Student: The target is a NusG-like N-terminal domain-containing protein from Spirochaetia, possibly just one domain of it: MDTQPRTAFVAEKLPILTWPRTAFFYSDSMHQSNLELIQDHLDVDQARERLQEHNDPEIKDWFALYTKARAEKKLGLALSRLGIENYLPLISEKRQWSDRTKVIETPLLKSYIFVHINYIREKVRALQAAGTVHMVRAEGQAVVILPQMIENIRLLVNHAESIRVDPYEGFIEGTPIRVRSGPLKGLTGLVNKVNSRNTVYVVLKSIGHVMSATLDPMDLELEDL

The starting design is a 91-residue minibinder: SKPVRVFRGFLNILKFFDDKEDKKEFMERFFKKLEKKLEDVKENDPRYDKELAQYIIEYVKELQKLLEEGKVDEVDKKLPKLAELVVELFG

Modelled complex:
Amino acid sequence: MDTQPRTAFVAEKLPILTWPRTAFFYSDSMHQSNLELIQDHLDVDQARERLQEHNDPEIKDWFALYTKARAEKKLGLALSRLGIENYLPLISEKRQWSDRTKVIETPLLKSYIFVHINYIREKVRALQAAGTVHMVRAEGQAVVILPQMIENIRLLVNHAESIRVDPYEGFIEGTPIRVRSGPLKGLTGLVNKVNSRNTVYVVLKSIGHVMSATLDPMDLELEDL
Amino acid sequence: SKPVRVFRGFLNILKFFDDKEDKKEFMERFFKKLEKKLEDVKENDPRYDKELAQYIIEYVKELQKLLEEGKVDEVDKKLPKLAELVVELFG
């Protein structure tokens, strides 16, 4: 048995996690630095404390907005016109229509867009923008998305050769890693071998999605001894 | 400890290699780093058993020689022993 002097936490300390359906990747073997590799948002108490800091108008954080169906691009434009920094991940898709093929840009994460705002000063404007349904919350608290997760999405969208998005409906087994080199340098996530392919998973628990792509294991991080 | 954690990470990443030449290269990179750490510990860190550090250095050099001979599978079989030695030295 691996000794677990490292901080380990059990699922009962995480109020929303159950195994296996809504499982969050936690085990007794997880080290605190490994949590940094997979966490997509602040826990509820951390978010509550962080959002109080938004009394300072220069502080901004990332949040997710849920949008009306097929309103993602229009909402992105509306937010930009309001001066609100936003990120809508898009992926190119080929669509066959009768006797022709078109290439279109489609939201990678359907019905979601990310906004970088001062919560106190900008929340109402973001919520009132045409196409917004609500801001993503957990236990009544707006979810604060970690900057590393936004970067992970950007890396996958811009550099992954293939990318898949699936509902997060269960346990994802893997080794927490950071990509040290190659086109996905800086990416964090869970790695496992699936169907003879090395697959990295970026779990967006806050919005119920998981992104996956293949990677070259030669690019994985070896921490200095 | 950090060296033990890093060694465990190395073993975990090795599981993802299908190509033996890539696996060999990854092992070579790690063994070079481990040898450097062990030499530093042996010469400069009084917390650790210098004779055990020297023994592990010689073991790592044996593994490096096997890698030069292309015997990746033999090295793989010897990694559990190396792990035990690293844990014994670094705790």
């Amino acid at each position: 048995m691996d000794t677990q002097p490292r901080t380990a936490f059990v699922a009962e300390k995480l109020p929303i996690l159950t195994w296996p359906r809504t499982a969050f990747f936690y085990s007794d073997s997880m080290h605190q630095s490994n949590l940094e590799l997979i966490q997509d948002h602040l826990d509820v108490d951390q978010a509550r404390e962080r959002l109080q800091e938004h009394n300072d108008p220069e502080i901004k954080d990332w949040f997710a907005l849920y949008t009306k169906a097929r309103a993602e691009k229009k909402l992105g434009l509306a937010l930009s016109r309001l001066g609100i920094e936003n990120y809508l991940p898009l992926i190119s898709e080929k669509r066959q229509w009768s006797d022709r093929t078109k290439v279109i840009e489609t939201p990678l994460l359907k019905s979601y867009i990310f906004v970088h705002i001062n919560y106190i000063r900008e929340k109402v404007r973001a919520l009132q923008a045409a196409g917004t349904v609500h801001m993503v919350r957990a236990e009544g608290q707006a979810v604060v998305i970690l900057p590393q997760m936004i970067e992970n999405i950007r890396l996958l969208v811009n550099h992954a050769e293939s990318i898949r998005v699936d509902p997060y409906e269960g346990f994802i087994e893997g080794t927490p890693i950071r990509v040290r080199s190659g086109p996905l340098k800086g990416l964090t996530g869970l790695v496992n071998k699936v169907n003879s392919r090395n697959t990295v998973y970026v779990v967006l628990k806050s919005i119920g999605h998981v992104m996956s792509a293949t990677l070259d294991p030669m690019d994985l991080e070896l921490e200095d001894l | 400890s950090k060296p033990v954690r890093v060694f465990r990470g190395f073993l975990n990443i090795l599981k993802f290699f299908d190509d033996k030449e890539d696996k060999k290269e990854f092992m070579e990179r790690f063994f070079k780093k481990l040898e450097k750490k062990l030499e530093d510990v042996k010469e400069n860190d009084p917390r650790y058993d210098k004779e055990l550090a020297q023994y592990i250095i010689e073991y790592v050099k044996e593994l490096q020689k096997l890698l030069e001979e292309g015997k990746v599978d033999e090295v793989d079989k010897k990694l559990p022993k190396l792990a035990e030695l690293v844990v014994e030295l670094f705790g």

How does it sit?

Tutor: Every structure and change in binding here is predicted, not measured. Residues numbered above 100 are the target's, and lower ones are the binder's unless I say otherwise.

The binder's first two helices lie against the target's C-terminal stretch. F10, I13, F26 and F30 gather around L222, F17 covers P217 and M218, and F16 rests on V191, N192 and P217. Salt bridges join R5 to E223 and D18 to K193.

Student: What does the first round, E25G+K33R+L34E, do?

Tutor: It ranks far lower than the start, which remains the current lead. In helix 2, E25 originally lies against M218 and L34 against L225, while K33 only grazes the target. The variant cannot be placed reliably, but glycine may loosen the helix, and glutamate probably suits L225 poorly.

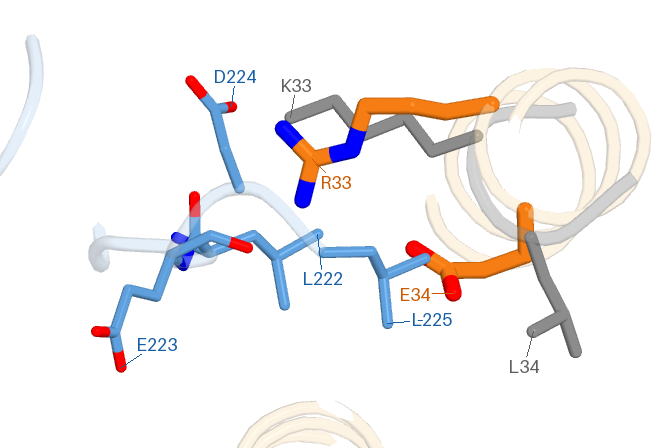
K33R and L34E are laid onto the earlier pose near target L222 to L225, with old side chains gray, new ones orange and target residues blue. Throughout, dashed lines are the polar contacts of just the one model drawn; the description keeps to bonds found in a majority of the models.

Student: And K2M+V6T, in helix 1?

Tutor: That is predicted to bind worse. In the current lead, K2 hydrogen-bonds to the D224 backbone, and V6 sits against E223 and L225. The new pose is uncertain. Removing a positive charge beside an acidic tail could hurt, as could making valine's spot more polar.

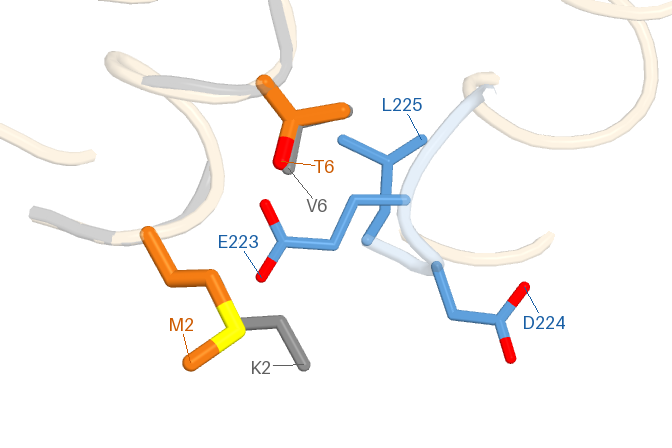
V6T and K2M are overlaid on the earlier pose beside target E223, D224 and L225.

Student: What about F16L+K33R?

Tutor: It ranks higher and becomes the current lead. L16 keeps the phenylalanine's partners and adds K193, through both packing and a backbone hydrogen bond. R33 reaches where lysine hardly did, forming a salt bridge with D224 and a hydrogen bond to the E223 backbone. Either substitution could outweigh the packing that K2 and F26 lose as the pose shifts.

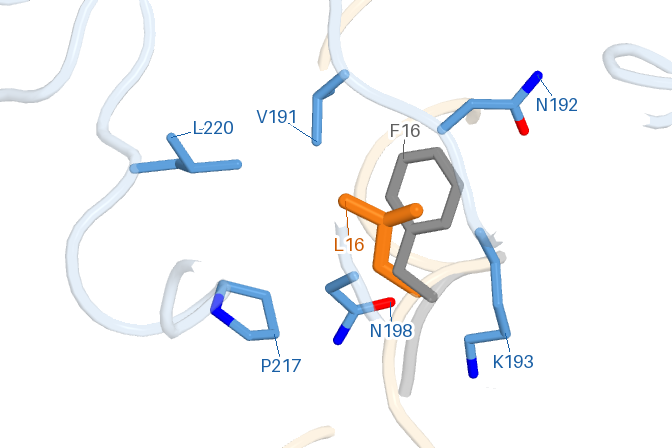
F16L is shown among target V191, N192, K193 and P217, with the old binder laid onto the new pose.

Student: How does R8K+D22E+F26W fare?

Tutor: Predicted binding is far better, so this is now the current lead. Where F26 only brushed the target, W26 settles on L220 and L222, plausibly because its larger ring reaches those leucines from helix 2. Position 8 has no steady contact either way, and E22 stays on M218 but approaches the like-charged D216. Tryptophan seems the likeliest contributor, though this round doesn't isolate it.

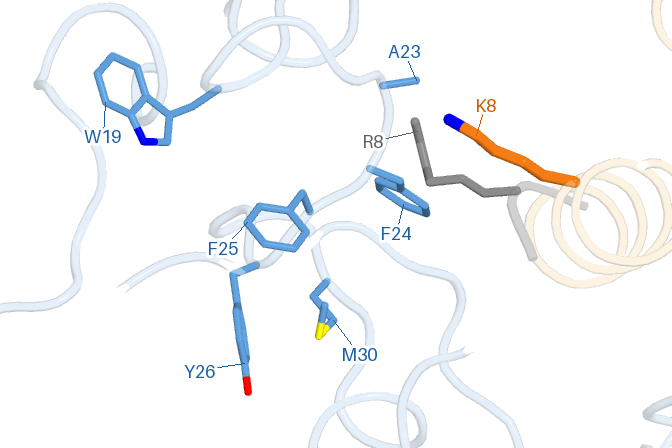
R8K is shown with target W19, A23, F24 and Y26.

Student: What happens with K8I+E25L?

Tutor: The ranking is about unchanged, and the current lead stays. I8 finds new packing on the target's A23, Y26 and S27, while L25 touches M218 as glutamate did. Extra hydrophobic contact brings no evident benefit here.

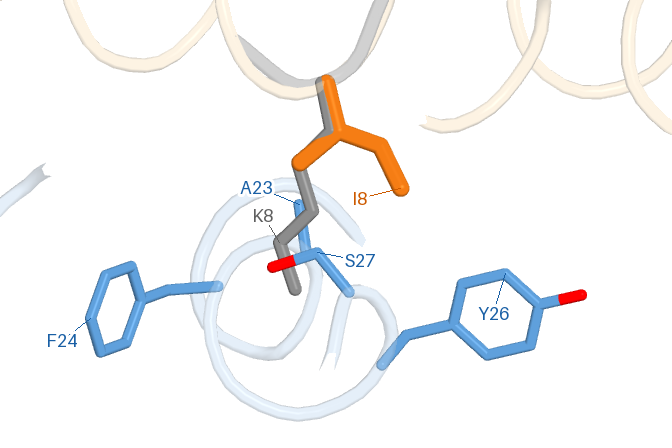
K8I appears beside target A23, Y26 and S27, with the old binder laid onto the new pose.

Student: And R5H+L16Y+E25I?

Tutor: This ranks far lower. H5 still touches the target's H31 but loses arginine's salt bridge to E223 and hydrogen bond to the target's S33. Y16 bonds to the V191 backbone, yet gives up N198, P217 and the backbone bond to K193, so tyrosine may fit awkwardly. I25 stays on M218.

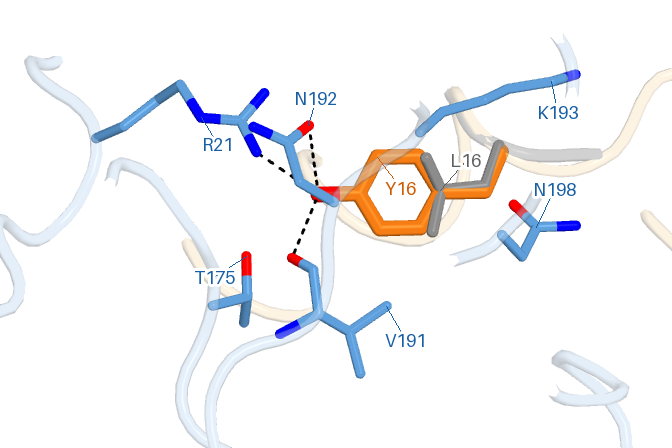
L16Y appears near target V191, N192, K193 and N198, with the old binder laid onto the new pose.

Student: What does E22K+W26F+E39K give?

Tutor: Much worse predicted binding. K22 turns the like-charge pairing with D216 into a salt bridge, which sounds helpful, but F26 rests on M218 instead of L220 and L222. Position 39 has no lasting contact before or after. I suspect that losing tryptophan's packing outweighs the new charge pair.

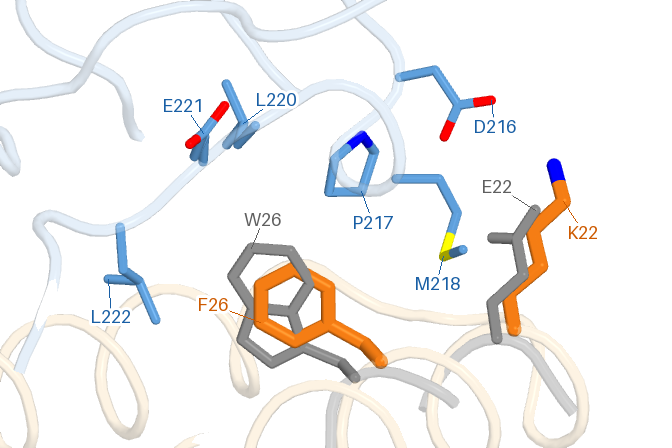
W26F and E22K are shown with target D216, M218, L220 and L222.

Student: How about F7M+K8E+K37R?

Tutor: It ranks about level with the current lead and isn't kept. Position 7 stays off the interface, E8 merely skims the target's H31, and R37 adds a hydrogen bond to the backbone of its packing partner, L225. Gains may be cancelled by the shifted pose, in which W26 leaves L220.

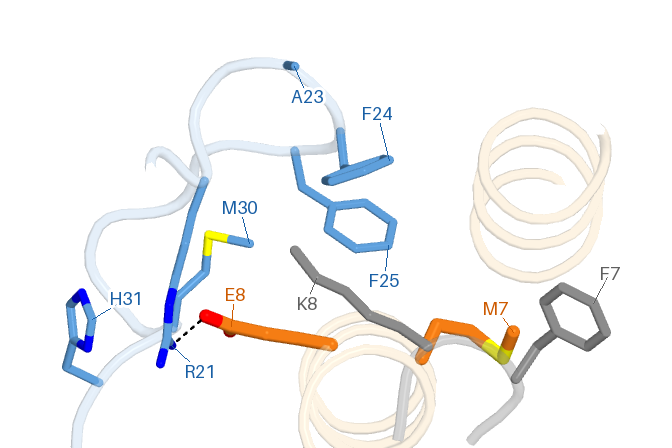
K8E and F7M are shown with target R21, F24, M30 and H31.

Student: And K2R+F17V+R29L?

Tutor: That variant ranks lower. R2 trades packing on L225 for a salt bridge with E223 and a bond to the D224 backbone. In the loop, however, the smaller V17 holds P217 without M218, which may be the cost. Position 29 makes only glancing contact either way.

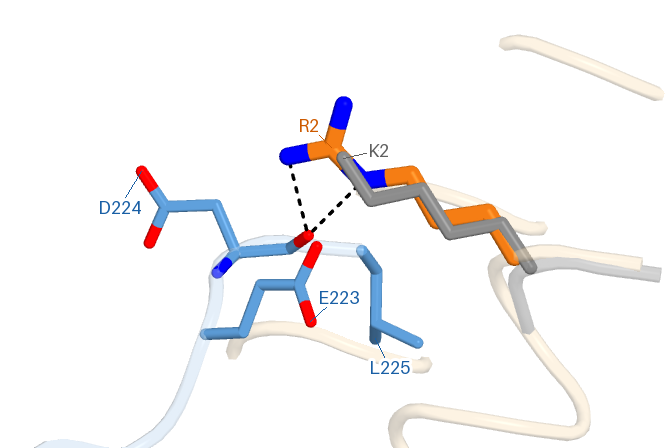
K2R is shown beside target E223, D224 and L225.

Student: What comes of L16Y+R33L?

Tutor: It is predicted to bind far worse. Y16 hydrogen-bonds to T175 and the V191 backbone but leaves K193 and P217. L33 lies against L222 and D224, yet its side chain cannot reproduce arginine's salt bridge to D224 or bond to the L222 backbone. Both substitutions could contribute.

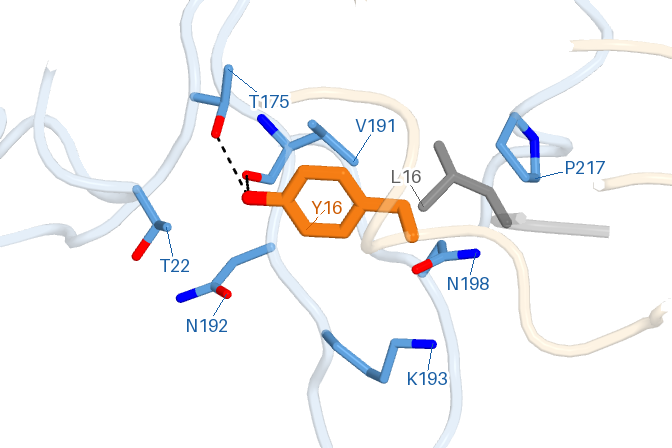
L16Y is shown among target T175, V191, K193 and P217.

Student: And W26N+R33Q+P46D?

Tutor: It ranks lower than the current lead. Small, polar N26 scarcely reaches the surface that tryptophan covered. Q33 loses the D224 salt bridge, although packing on D224 and L225 and a bond to the L225 backbone may partly compensate. Loop position 46 has no steady partner in either design.

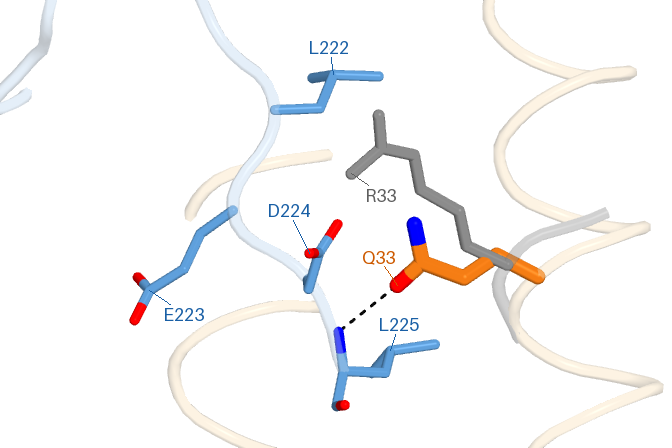
R33Q is shown alongside target L222 to L225.

Student: What does G9N+L16M+G70N do?

Tutor: It is predicted to bind better and takes over as the current lead. N9 supplies a side chain where glycine had none and rests on T175, to which N12 now hydrogen-bonds. Flexible M16 retains V191, N192, N198 and P217 while releasing K193. Loop position 70 stays off the interface. The added hold on T175 may explain the gain, but methionine's share can't be separated.

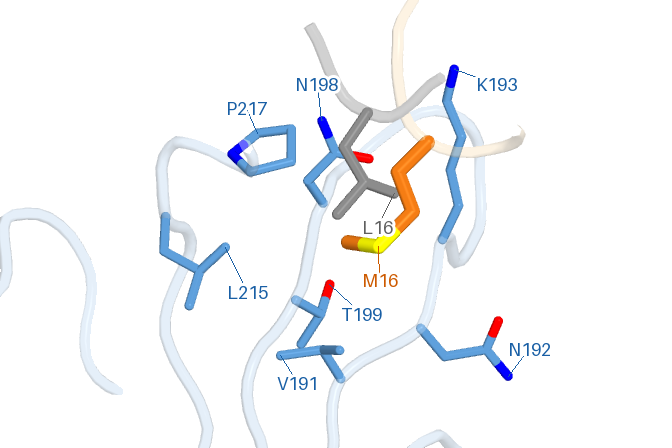
L16M is shown among target V191, N192, N198 and P217.

Student: How does R5H+K8E+I13Y compare?

Tutor: It ranks far lower. In the current lead, R5 pairs with E223, K8 lies on the target's W19, and I13 meets L220. No dependable pose emerges for the variant, so I can only suggest that tyrosine crowds L220, or that losing positive charge hurts near the acidic tail.

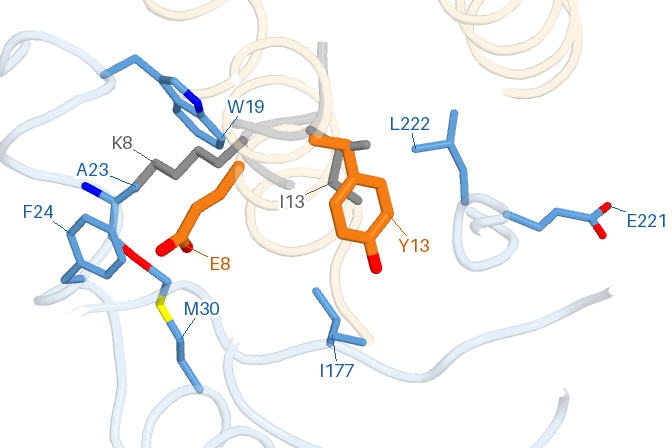
I13Y and K8E are shown with target W19, I177, E221 and L222.

Student: What about M16L+W26F?

Tutor: Predicted binding is far worse, and the binder adopts a different pose. L16 only skirts the patch that methionine occupied, and F26 lands on P217 and M218 rather than L220 and L222. Since leucine served in earlier leads, suspicion again falls on removing tryptophan.

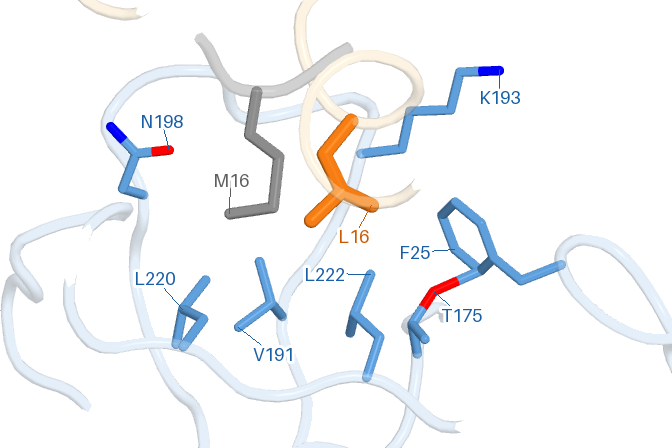
M16L is shown with target T175, V191, K193 and L222.

Student: And D18F+L34F+L52V?

Tutor: This one ranks much lower. F18 touches K193 and S196 but forfeits aspartate's salt bridge to K193, a plausible penalty. F34 stays on L225, as leucine did. Position 52, in helix 3, has no steady target contact, so any effect there would presumably come through the fold.

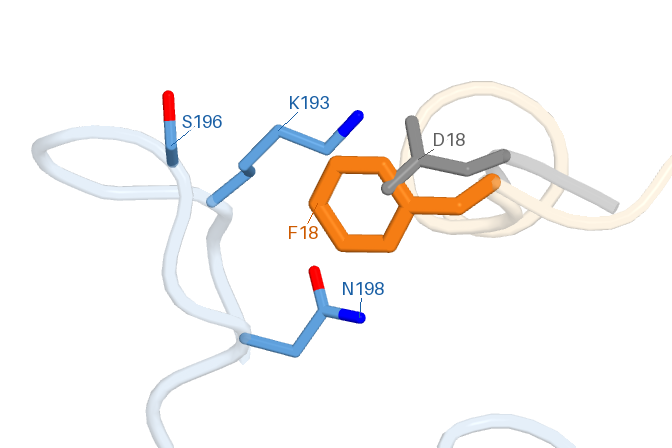
D18F appears near target K193, S196 and N198, with the old binder laid onto the new pose.

Student: What happens with R5H+R33D+E88I?

Tutor: It is predicted to bind worse. H5 exchanges the E223 salt bridge for contact with the target's H31 and N34. D33 loses arginine's pairing with D224 and hardly meets the tail. In helix 4, I88 newly touches the target's W19, apparently too little to replace the lost charge pairs.

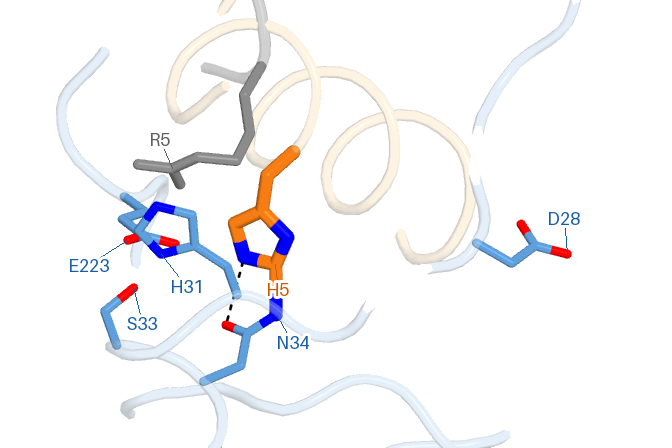
R5H is shown with target H31, N34 and E223.

Student: Which design comes out best overall?

Tutor: The one carrying R8K+G9N+F16M+D22E+F26W+K33R+G70N, which ranks far higher than the start and has a confidently predicted interface: SKPVRVFKNFLNILKMFDDKEEKKEWMERFFKRLEKKLEDVKENDPRYDKELAQYIIEYVKELQKLLEENKVDEVDKKLPKLAELVVELFG

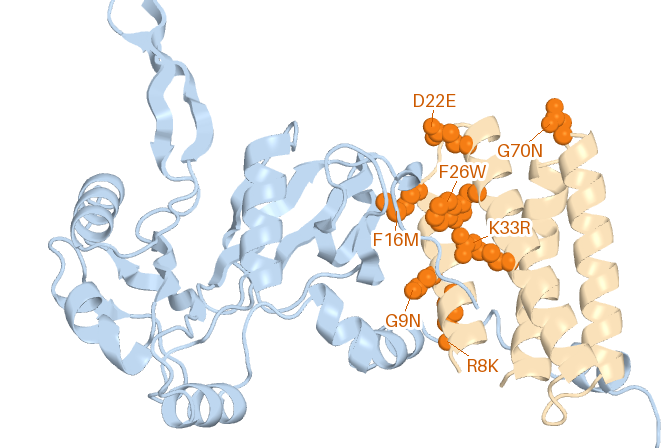
The whole final complex is shown with the target pale blue, the binder pale orange and side chains that differ from the start as orange spheres.

Student: So what does this target want from a binder?

Tutor: The predictions favor a hydrophobic center with complementary charges around it, though substitutions always come in groups here, so individual roles are inferred. At the center, they favor tryptophan at 26 over L220 and L222, supported by I13 and F30, and phenylalanine at 17 over P217 and M218. Position 16 suits methionine or leucine, reaching both V191 and P217, while asparagines at 9 and 12 engage T175.

Around that center, they favor arginines at 5 and 33 facing E223 and D224, and aspartate at 18 facing K193. They argue against smaller residues at 17 or 26, tyrosine at 16, and giving up those salt bridges for new contacts elsewhere.